# Fitting a nanobody to an Oceanospirillaceae carboxylesterase

A proline sits in a surface helix of this Oceanospirillaceae carboxylesterase, offering its nonpolar ring to a nanobody's aromatic side chains. The site around it stretches from the enzyme's N-terminal strand to a patch of phenylalanines and valine. Every structure and binding effect described here was computed, not measured.

Target sequence: MNLIEIPEQVTIEPERTADACLIWLHGLGADGYDFVSLMPHIGKRTDIRSLRCIFPHAPVRPVTFSGGMEMRSWYDIYASSPKRQVSQEQLLGSVSRILSIIQQQIDSGIESHRILLAGFSQGGAVAYQTAADCPHALGGLICLSTYIAELPTHSLSFQPANEALSIMIGHGTRDAVVPISLGDNARHQLEQLGFTPEWQSYPIQHEVCFEEADDVAAFIHRRINIAHPTPQPR

Starting nanobody: EVQLVESGGGLVQPGRSLTLSCAASGFTVSDYFMGWYRQAPGKQRELVAAIHDDFIIYADSVKGRFTISRDNAKNSIYLQMNSLRPEDTALYYCAAKSHAKMDRYDYWGQGTQVTVSS

Predicted complex (target, then binder):
Amino acid sequence: MNLIEIPEQVTIEPERTADACLIWLHGLGADGYDFVSLMPHIGKRTDIRSLRCIFPHAPVRPVTFSGGMEMRSWYDIYASSPKRQVSQEQLLGSVSRILSIIQQQIDSGIESHRILLAGFSQGGAVAYQTAADCPHALGGLICLSTYIAELPTHSLSFQPANEALSIMIGHGTRDAVVPISLGDNARHQLEQLGFTPEWQSYPIQHEVCFEEADDVAAFIHRRINIAHPTPQPR
Amino acid sequence: EVQLVESGGGLVQPGRSLTLSCAASGFTVSDYFMGWYRQAPGKQRELVAAIHDDFIIYADSVKGRFTISRDNAKNSIYLQMNSLRPEDTALYYCAAKSHAKMDRYDYWGQGTQVTVSS
């Protein structure tokens, strides 16, 4: 596997010509390296030898909720109680950036239904809105320990290409950073929109456990090796 | 007490080789995602190579020149650096990550300097 870093992202290039892509968005204060350590776990469960993995770095910005501390953040957070209040402009700016990455993968010859989008925590909120706004049918969406952000002038509404998108939701029952009720609210909102998301909770805090990593790997396998398999070798 | 101790850095001419060592204590290296990072002046820290079980990854800039290895009996990882170039000049760090925490590596070494100059 080849790791390629530019200022904006970390990419793990597969050994074979890439014909699938996973885009993974990290949480507040982390960076694109945060989930690279999941790759061995995914590789044990599914063939990743043609899977390109892209881990974008969120821009460094002051975060109001953290007293203006500069950290990697997809969007500013103004409050978490009584309601989570976030910068719509910054969140949509991040959505636009991830949509551009998706388009670049399609332009490189990867079929859109073999592109998976994943996000943890703040990155999950961006992933939800990105999948909804994407004009290309994606292979699947993975949302971990996260929520659907309330955007006053941009409510969540899925483009026709993704009205049947396969969605996995995972959440820790003891998560004090993003309470599981926010993940459960996201599930219900998706059900009201006509989706049947896969839902699993785990007895963990704001984190990913091995069982959750195994469930993520199984979802990836079902989406790129069963539903939308690699073209037959010649 | 958990420690990562890097060694084997130094000043070398372009085209020469060095071997870096990272001795771990307080945990078992085969249980962790183990990595070599480097940081050149004015640059961000970057992953050079990582090893976990049979999974090995290299930065594109070092692939074919650098080799990561693990010796479980010595509880150590190594970085064999061949065909060194001036752009390989950096402070090299050993790092270990369990998967239990998503936001950072659990342990970092102090670093060992590699300088490639004529």
């Amino acid at each position: 596997m080849n790791l390629i870093e530019i200022p904006e992202q970390v990419t793990i290039e597969p050994e074979r010509t890439a014909d699938a892509c996973l885009i993974w968005l990290h949480g507040l204060g982390a960076d694109g390296y945060d989930f690279v350590s999941l790759m061995p776990h995914i590789g044990k469960r599914t063939d990743i030898r043609s899977l390109r993995c892209i881990f974008p770095h969120a821009p460094v910005r002051p975060v109001t909720f953290s007293g203006g501390m500069e950290m990697r953040s997809w969007y500013d957070i103004y409050a978490s109680s009584p309601k989570r209040q976030v910068s719509q402009e910054q969140l949509l700016g991040s959505v636009s950036r991830i949509l551009s990455i998706i388009q670049q993968q399609i332009d490189s010859g990867i079929e859109s239904h073999r592109i998976l989008l994943a996000g943890f925590s703040q990155g999950g909120a961006v992933a939800y809105q990105t999948a909804a706004d994407c004009p290309h049918a994606l292979g699947g969406l993975i949302c971990l320990s996260t929520y659907i952000a309330e955007l006053p002038t941009h409510s969540l509404s899925f483009q026709p290409a993704n009205e049947a998108l396969s969605i996995m939701i995972g959440h820790g029952t003891r998560d004090a950073v993003v309470p599981i009720s926010l993940g459960d609210n996201a599930r219900h909102q998706l059900e009201q929109l006509g989706f049947t998301p896969e839902w699993q909770s785990y007895p963990i805090q704001h984190e990913v456990c091995f069982e959750e990593a195994d469930d993520v790997a199984a979802f990836i396998h079902r989406r790129i090796n069963i539903a939308h398999p690699t073209p037959q070798p010649r | 007490e958990v420690q990562l101790v890097e060694s084997g850095g130094g000043l070398v001419q372009p085209g020469r080789s060095l071997t870096l060592s990272c001795a771990a204590s307080g945990f078992t290296v085969s249980d962790y995602f183990m990595g070599w990072y480097r940081q050149a002046p004015g640059k961000q820290r970057e992953l050079v190579a990582a090893i976990h079980d049979d999974f090995i990854i290299y930065a594109d800039s070092v692939k074919g020149r650098f080799t990561i290895s693990r010796d479980n009996a010595k509880n150590s990882i190594y970085l064999q650096m061949n065909s060194l170039r001036p752009e390989d000049t950096a402070l090299y760090y050993c790092a270990a990550k369990s998967h239990a925490k998503m936001d950072r590596y659990d342990y970092w070494g102090q670093g060992t300097q590699v300088t490639v100059s004529s």

Each mutant was compared with the template, meaning the best design up to that point. Edited residues always belong to the binder.

## 1. Glycine at 97, leucine at 102

The first mutant had glycine in place of Lys97 and leucine in place of Met102, both in CDR3. The lysine had hydrogen-bonded to the backbone of target Asp34 and touched Ser37, while the methionine lay against target Phe35 and Val208.

Predicted affinity fell far below the template's. No reliable pose emerged, so neither edit could be singled out.

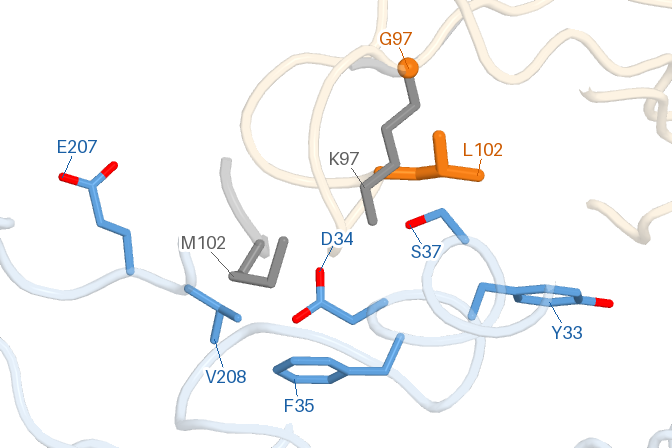
Gly97 and Leu102 overlaid on the template's pose near target Asp34, Phe35, Ser37 and Val208, with old side chains gray, new ones orange and target residues blue. The close-ups each come from a single predicted structure, whose polar contacts are dashed; a bond that most other predictions lack is treated as absent in the text.

## 2. Glycine at 53, lysine at 103

Glycine went in place of CDR2's Asp53, which had formed a salt bridge with target Lys44. Lysine went in place of CDR3's Asp103, which had grazed target Asp34.

The modelled association seemed to deteriorate sharply. Losing the salt bridge was a plausible cause, though there was no dependable structure to check.

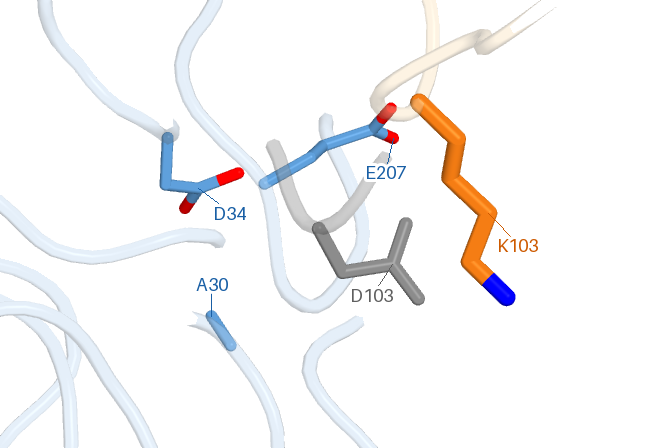
Lys103 overlaid on the template's pose, near target Ala30, Asp34 and Glu207.

## 3. Histidine at 33, isoleucine at 99

This mutant carried histidine in place of CDR1's Phe33, which had covered target Val36, Ser37 and Pro40. It also had isoleucine in place of CDR3's His99, a neighbor of target Phe210.

It was expected to bind much less tightly, and its placement was uncertain. Polar histidine may have been a poor cover for valine and proline, but either edit could have been responsible.

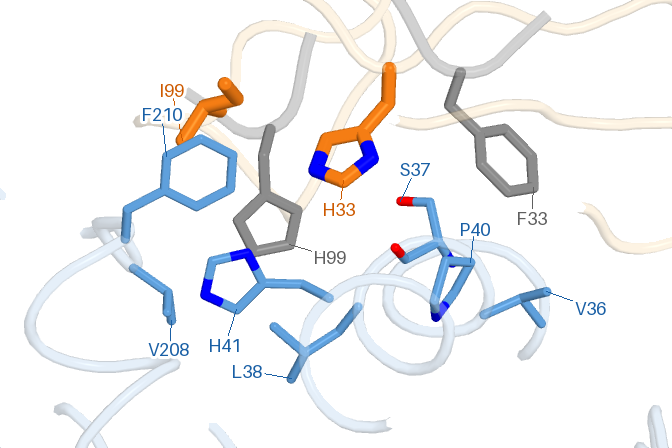
His33 and Ile99 with target Val36, Ser37, Pro40 and Phe210.

## 4. Arginine at 97

The only edit was arginine in place of Lys97, the CDR3 residue that had reached target Ser37 and the backbone of Asp34.

Computed affinity dropped steeply, leaving no trustworthy pose. Positive charge alone was apparently not enough, and arginine's broad, flat tip may have fitted badly here.

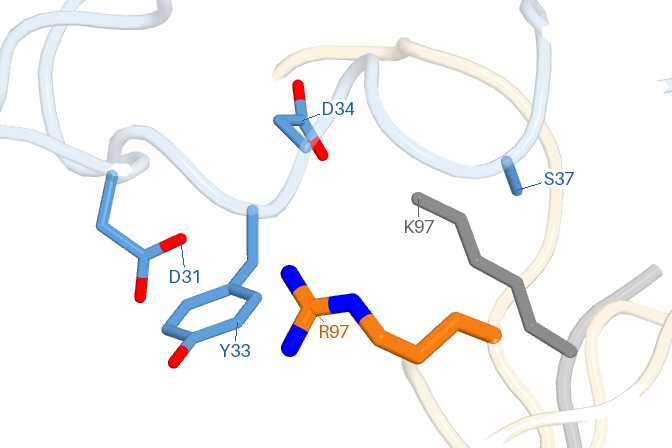
Arg97 with target Asp31, Tyr33, Asp34 and Ser37.

## 5. Threonine at 57, serine at 104

Threonine stood in place of CDR2's Ile57, which had nestled against target Met1, Leu3 and Ile12. Serine stood in place of CDR3's Arg104, which had brushed target Asp34.

In the prediction, association seemed to deteriorate badly, and the binder found no clear position. Threonine was the likelier culprit, since it offered a smaller, more polar side chain to a greasy patch.

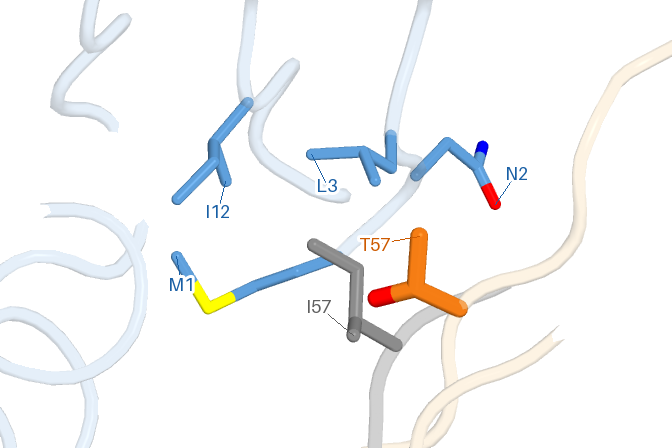
Thr57 with target Met1, Asn2, Leu3 and Ile12.

## 6. Arginine at 33, phenylalanine at 102

Next came arginine in place of Phe33 and phenylalanine in place of Met102. The old residues had met the target at Val36, Ser37 and Pro40, and at Phe35 and Val208, respectively.

The mutant was expected to bind far less tightly, and its contacts could not be assigned. A charge on a largely nonpolar surface could have been costly, as could a rigid ring where a flexible chain had been.

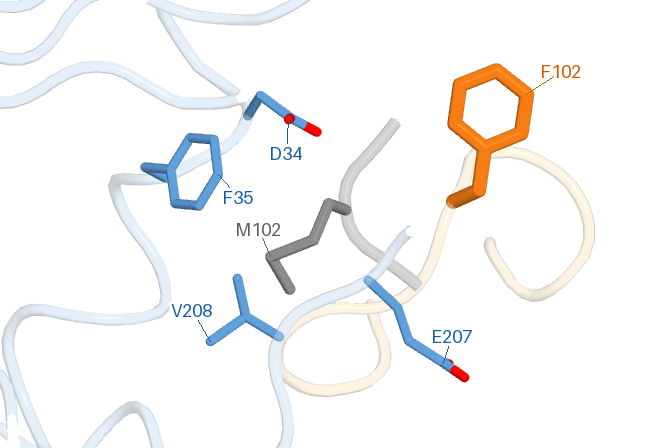
Phe102 overlaid on the template's pose, near target Asp34, Phe35, Glu207 and Val208.

## 7. Arginine at 55, tyrosine at 100

Arginine went in place of CDR2's Phe55, which had rested among target Met1, Met39, Pro40 and Ile48. Tyrosine went in place of CDR3's Ala100, which had no lasting contact.

Predicted affinity decreased greatly, with no convincing pose. That hydrophobic cluster probably suited a phenyl ring better than a charged group, although tyrosine's bulk may also have mattered.

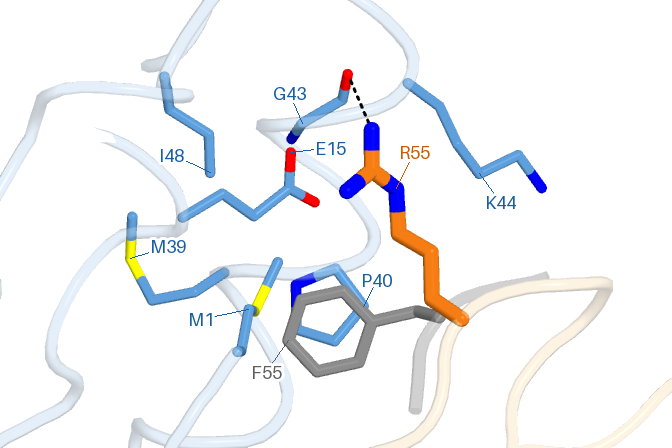
Arg55 with target Met1, Met39, Pro40, Lys44 and Ile48.

## 8. Phenylalanine at 99

This mutant had only phenylalanine in place of His99, which had leaned on target Phe210.

The modelled association seemed to improve, and the mutant became the template. The new ring kept Phe210 and also reached target Ser37 and His41. Elsewhere, binder Glu46 no longer sat near the like-charged target Glu5, and binder Asp60 lost touch with target Ile4. A larger, less polar ring probably filled the space between the target's helices better.

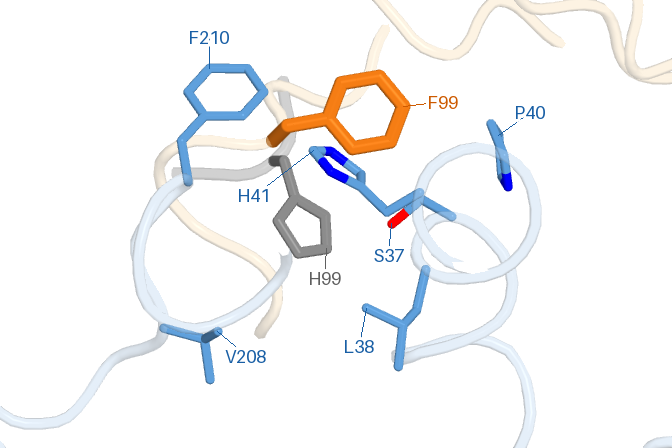
Phe99 with target Ser37, Leu38, His41 and Phe210.

## 9. Leucine at 57, threonine at 100

The edits were leucine in place of Ile57 and threonine in place of Ala100. In this template, the isoleucine touched target Met1 and Ile12, and the alanine touched target Phe210.

The binder was expected to bind more tightly, and both edits were carried forward. Leu57 added target Asn2 and Leu3, Thr100 only skimmed target Val208 and Phe210, and binder Asp60 regained target Ile4. Leucine's shape may have fitted the N-terminal strand better, but the edits were not tested separately.

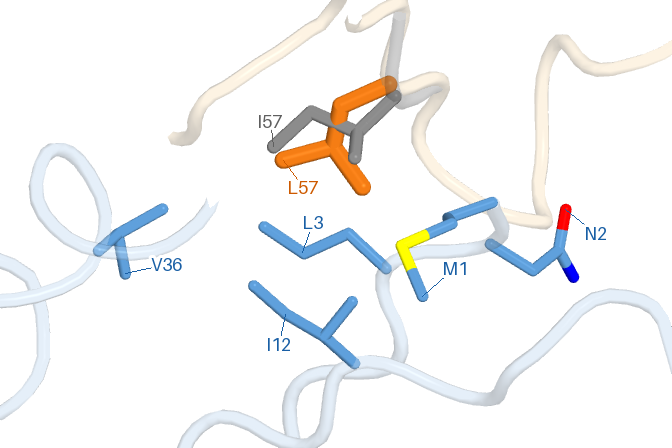
Leu57 with target Met1, Asn2, Leu3 and Ile12.

## 10. Valine at 55, glutamine at 100

Valine stood in place of Phe55, the ring among target Met1, Met39, Pro40 and Ile48. Glutamine stood in place of Thr100, which had lightly touched target Val208 and Phe210.

Computed affinity fell far below the template's, and no pose was reliable. Valine is hydrophobic but may have been too short to span the cluster. As in mutant 7, the edit at 100 could have shared the blame.

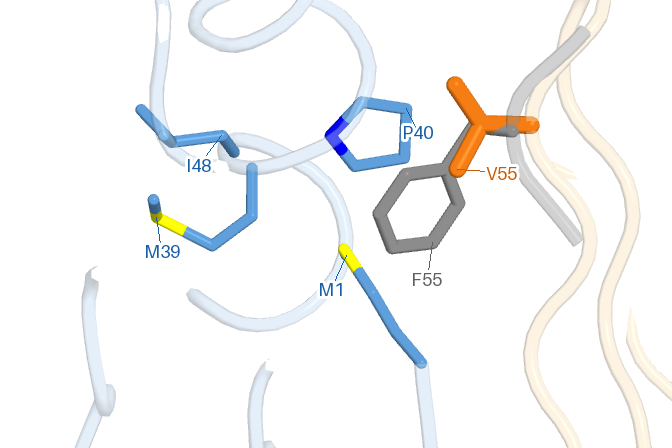
Val55 with target Met1, Met39, Pro40 and Ile48.

## 11. Valine at 97, proline at 104

This mutant had valine in place of Lys97, which held no stable contact in this template, and proline in place of Arg104, which grazed target Asp34.

The predicted association seemed to hold, and the template was kept. Val97 brushed target Ser37, while Pro104 made no consistent contact. With the lysine already disengaged, there was perhaps less to lose than in mutants 1 and 4.

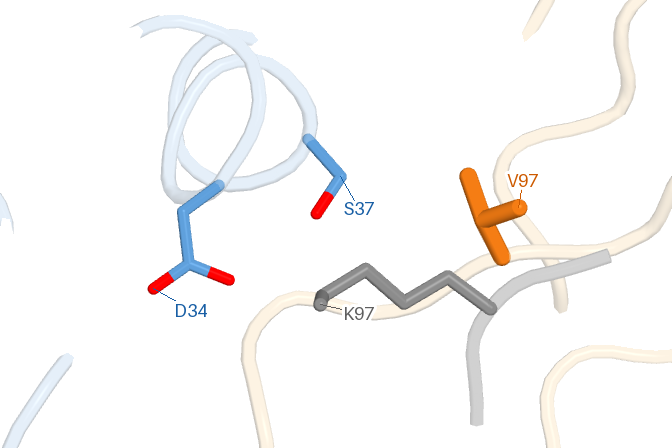
Val97 with target Asp34 and Ser37.

## 12. Tyrosine at 52, phenylalanine at 97

Tyrosine went in place of CDR2's His52, which had rested on target Pro40, and phenylalanine in place of the disengaged Lys97.

The mutant was expected to bind less tightly. Tyr52 touched target Pro40 and His41, while Phe97 found no steady partner. These contacts did not explain the decline.

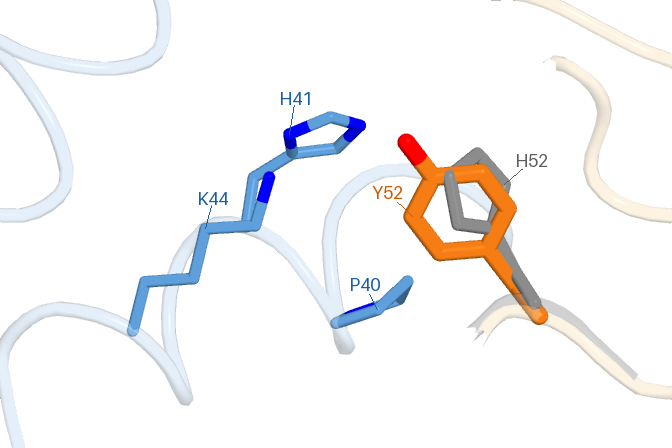
Tyr52 with target Pro40, His41 and Lys44.

## 13. Tyrosines at 52 and 99

Tyrosine again stood in place of His52, beside target Pro40, now with tyrosine in place of Phe99, which lay against target Phe210.

Predicted affinity decreased relative to the template. Tyr52 kept Pro40, while Tyr99 met target Ser37 and His41 but lost Phe210. Its hydroxyl may have shifted the ring, although Tyr52, shared with mutant 12, was also suspect.

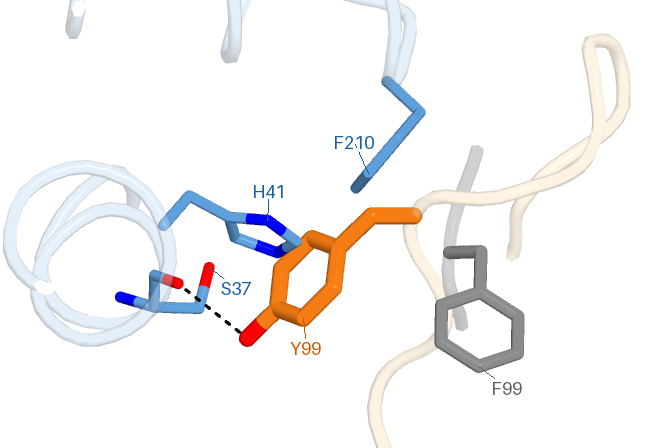
Tyr99 with target Ser37, His41 and Phe210.

## 14. Glycines at 103 and 104

Glycines went in place of Asp103, which had no persistent contact, and Arg104, which skimmed target Asp34.

The modelled association seemed to improve, and both edits were kept. The backbone of Gly103 hydrogen-bonded to Asp34, Gly104 brushed that residue, and binder Lys97 now pressed against it. Added flexibility, or removing a negative charge near Asp34, may have let CDR3 settle closer.

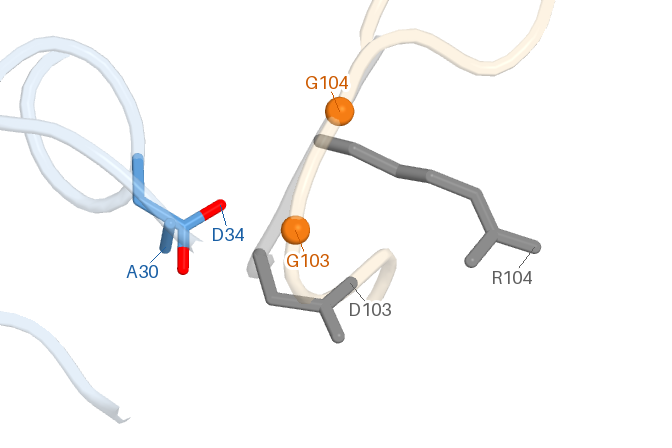
Gly103 and Gly104 with target Ala30 and Asp34.

## What this target wants from a binder

Mutant 14 was the best overall, predicted to bind far better than the start. It carried Leu57, Phe99, Thr100, Gly103 and Gly104.

Final nanobody: EVQLVESGGGLVQPGRSLTLSCAASGFTVSDYFMGWYRQAPGKQRELVAAIHDDFILYADSVKGRFTISRDNAKNSIYLQMNSLRPEDTALYYCAAKSFTKMGGYDYWGQGTQVTVSS

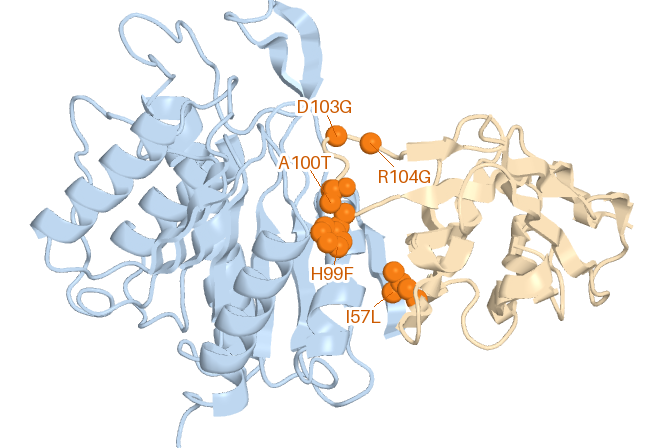
The final complex, with the target pale blue, the binder pale orange and side chains that differ from the start as orange spheres.

The predictions favored rings around target Pro40, supplied by binder Phe33, His52 and Phe55, with acidic Asp53 alongside to pair with target Lys44. At the target's N-terminal strand, they favored hydrophobic Leu57 amid backbone hydrogen bonds from binder Ile56, Tyr58 and Asp60.

In CDR3, the clearest preference was phenylalanine at 99, bridging target His41 and Phe210. The favored design also set small Thr100 against target Val208 and Cys209, and flexible Met102 against target Phe35 and Phe120. Binder Lys97 formed a salt bridge with target Asp34, beside the glycines at 103 and 104.

The predictions disfavored arginine at 97. They also went against mutants with polar or charged residues at 33, arginine or valine at 55, threonine at 57, glycine at 53 or tyrosine at 52, though each of these came paired with another edit.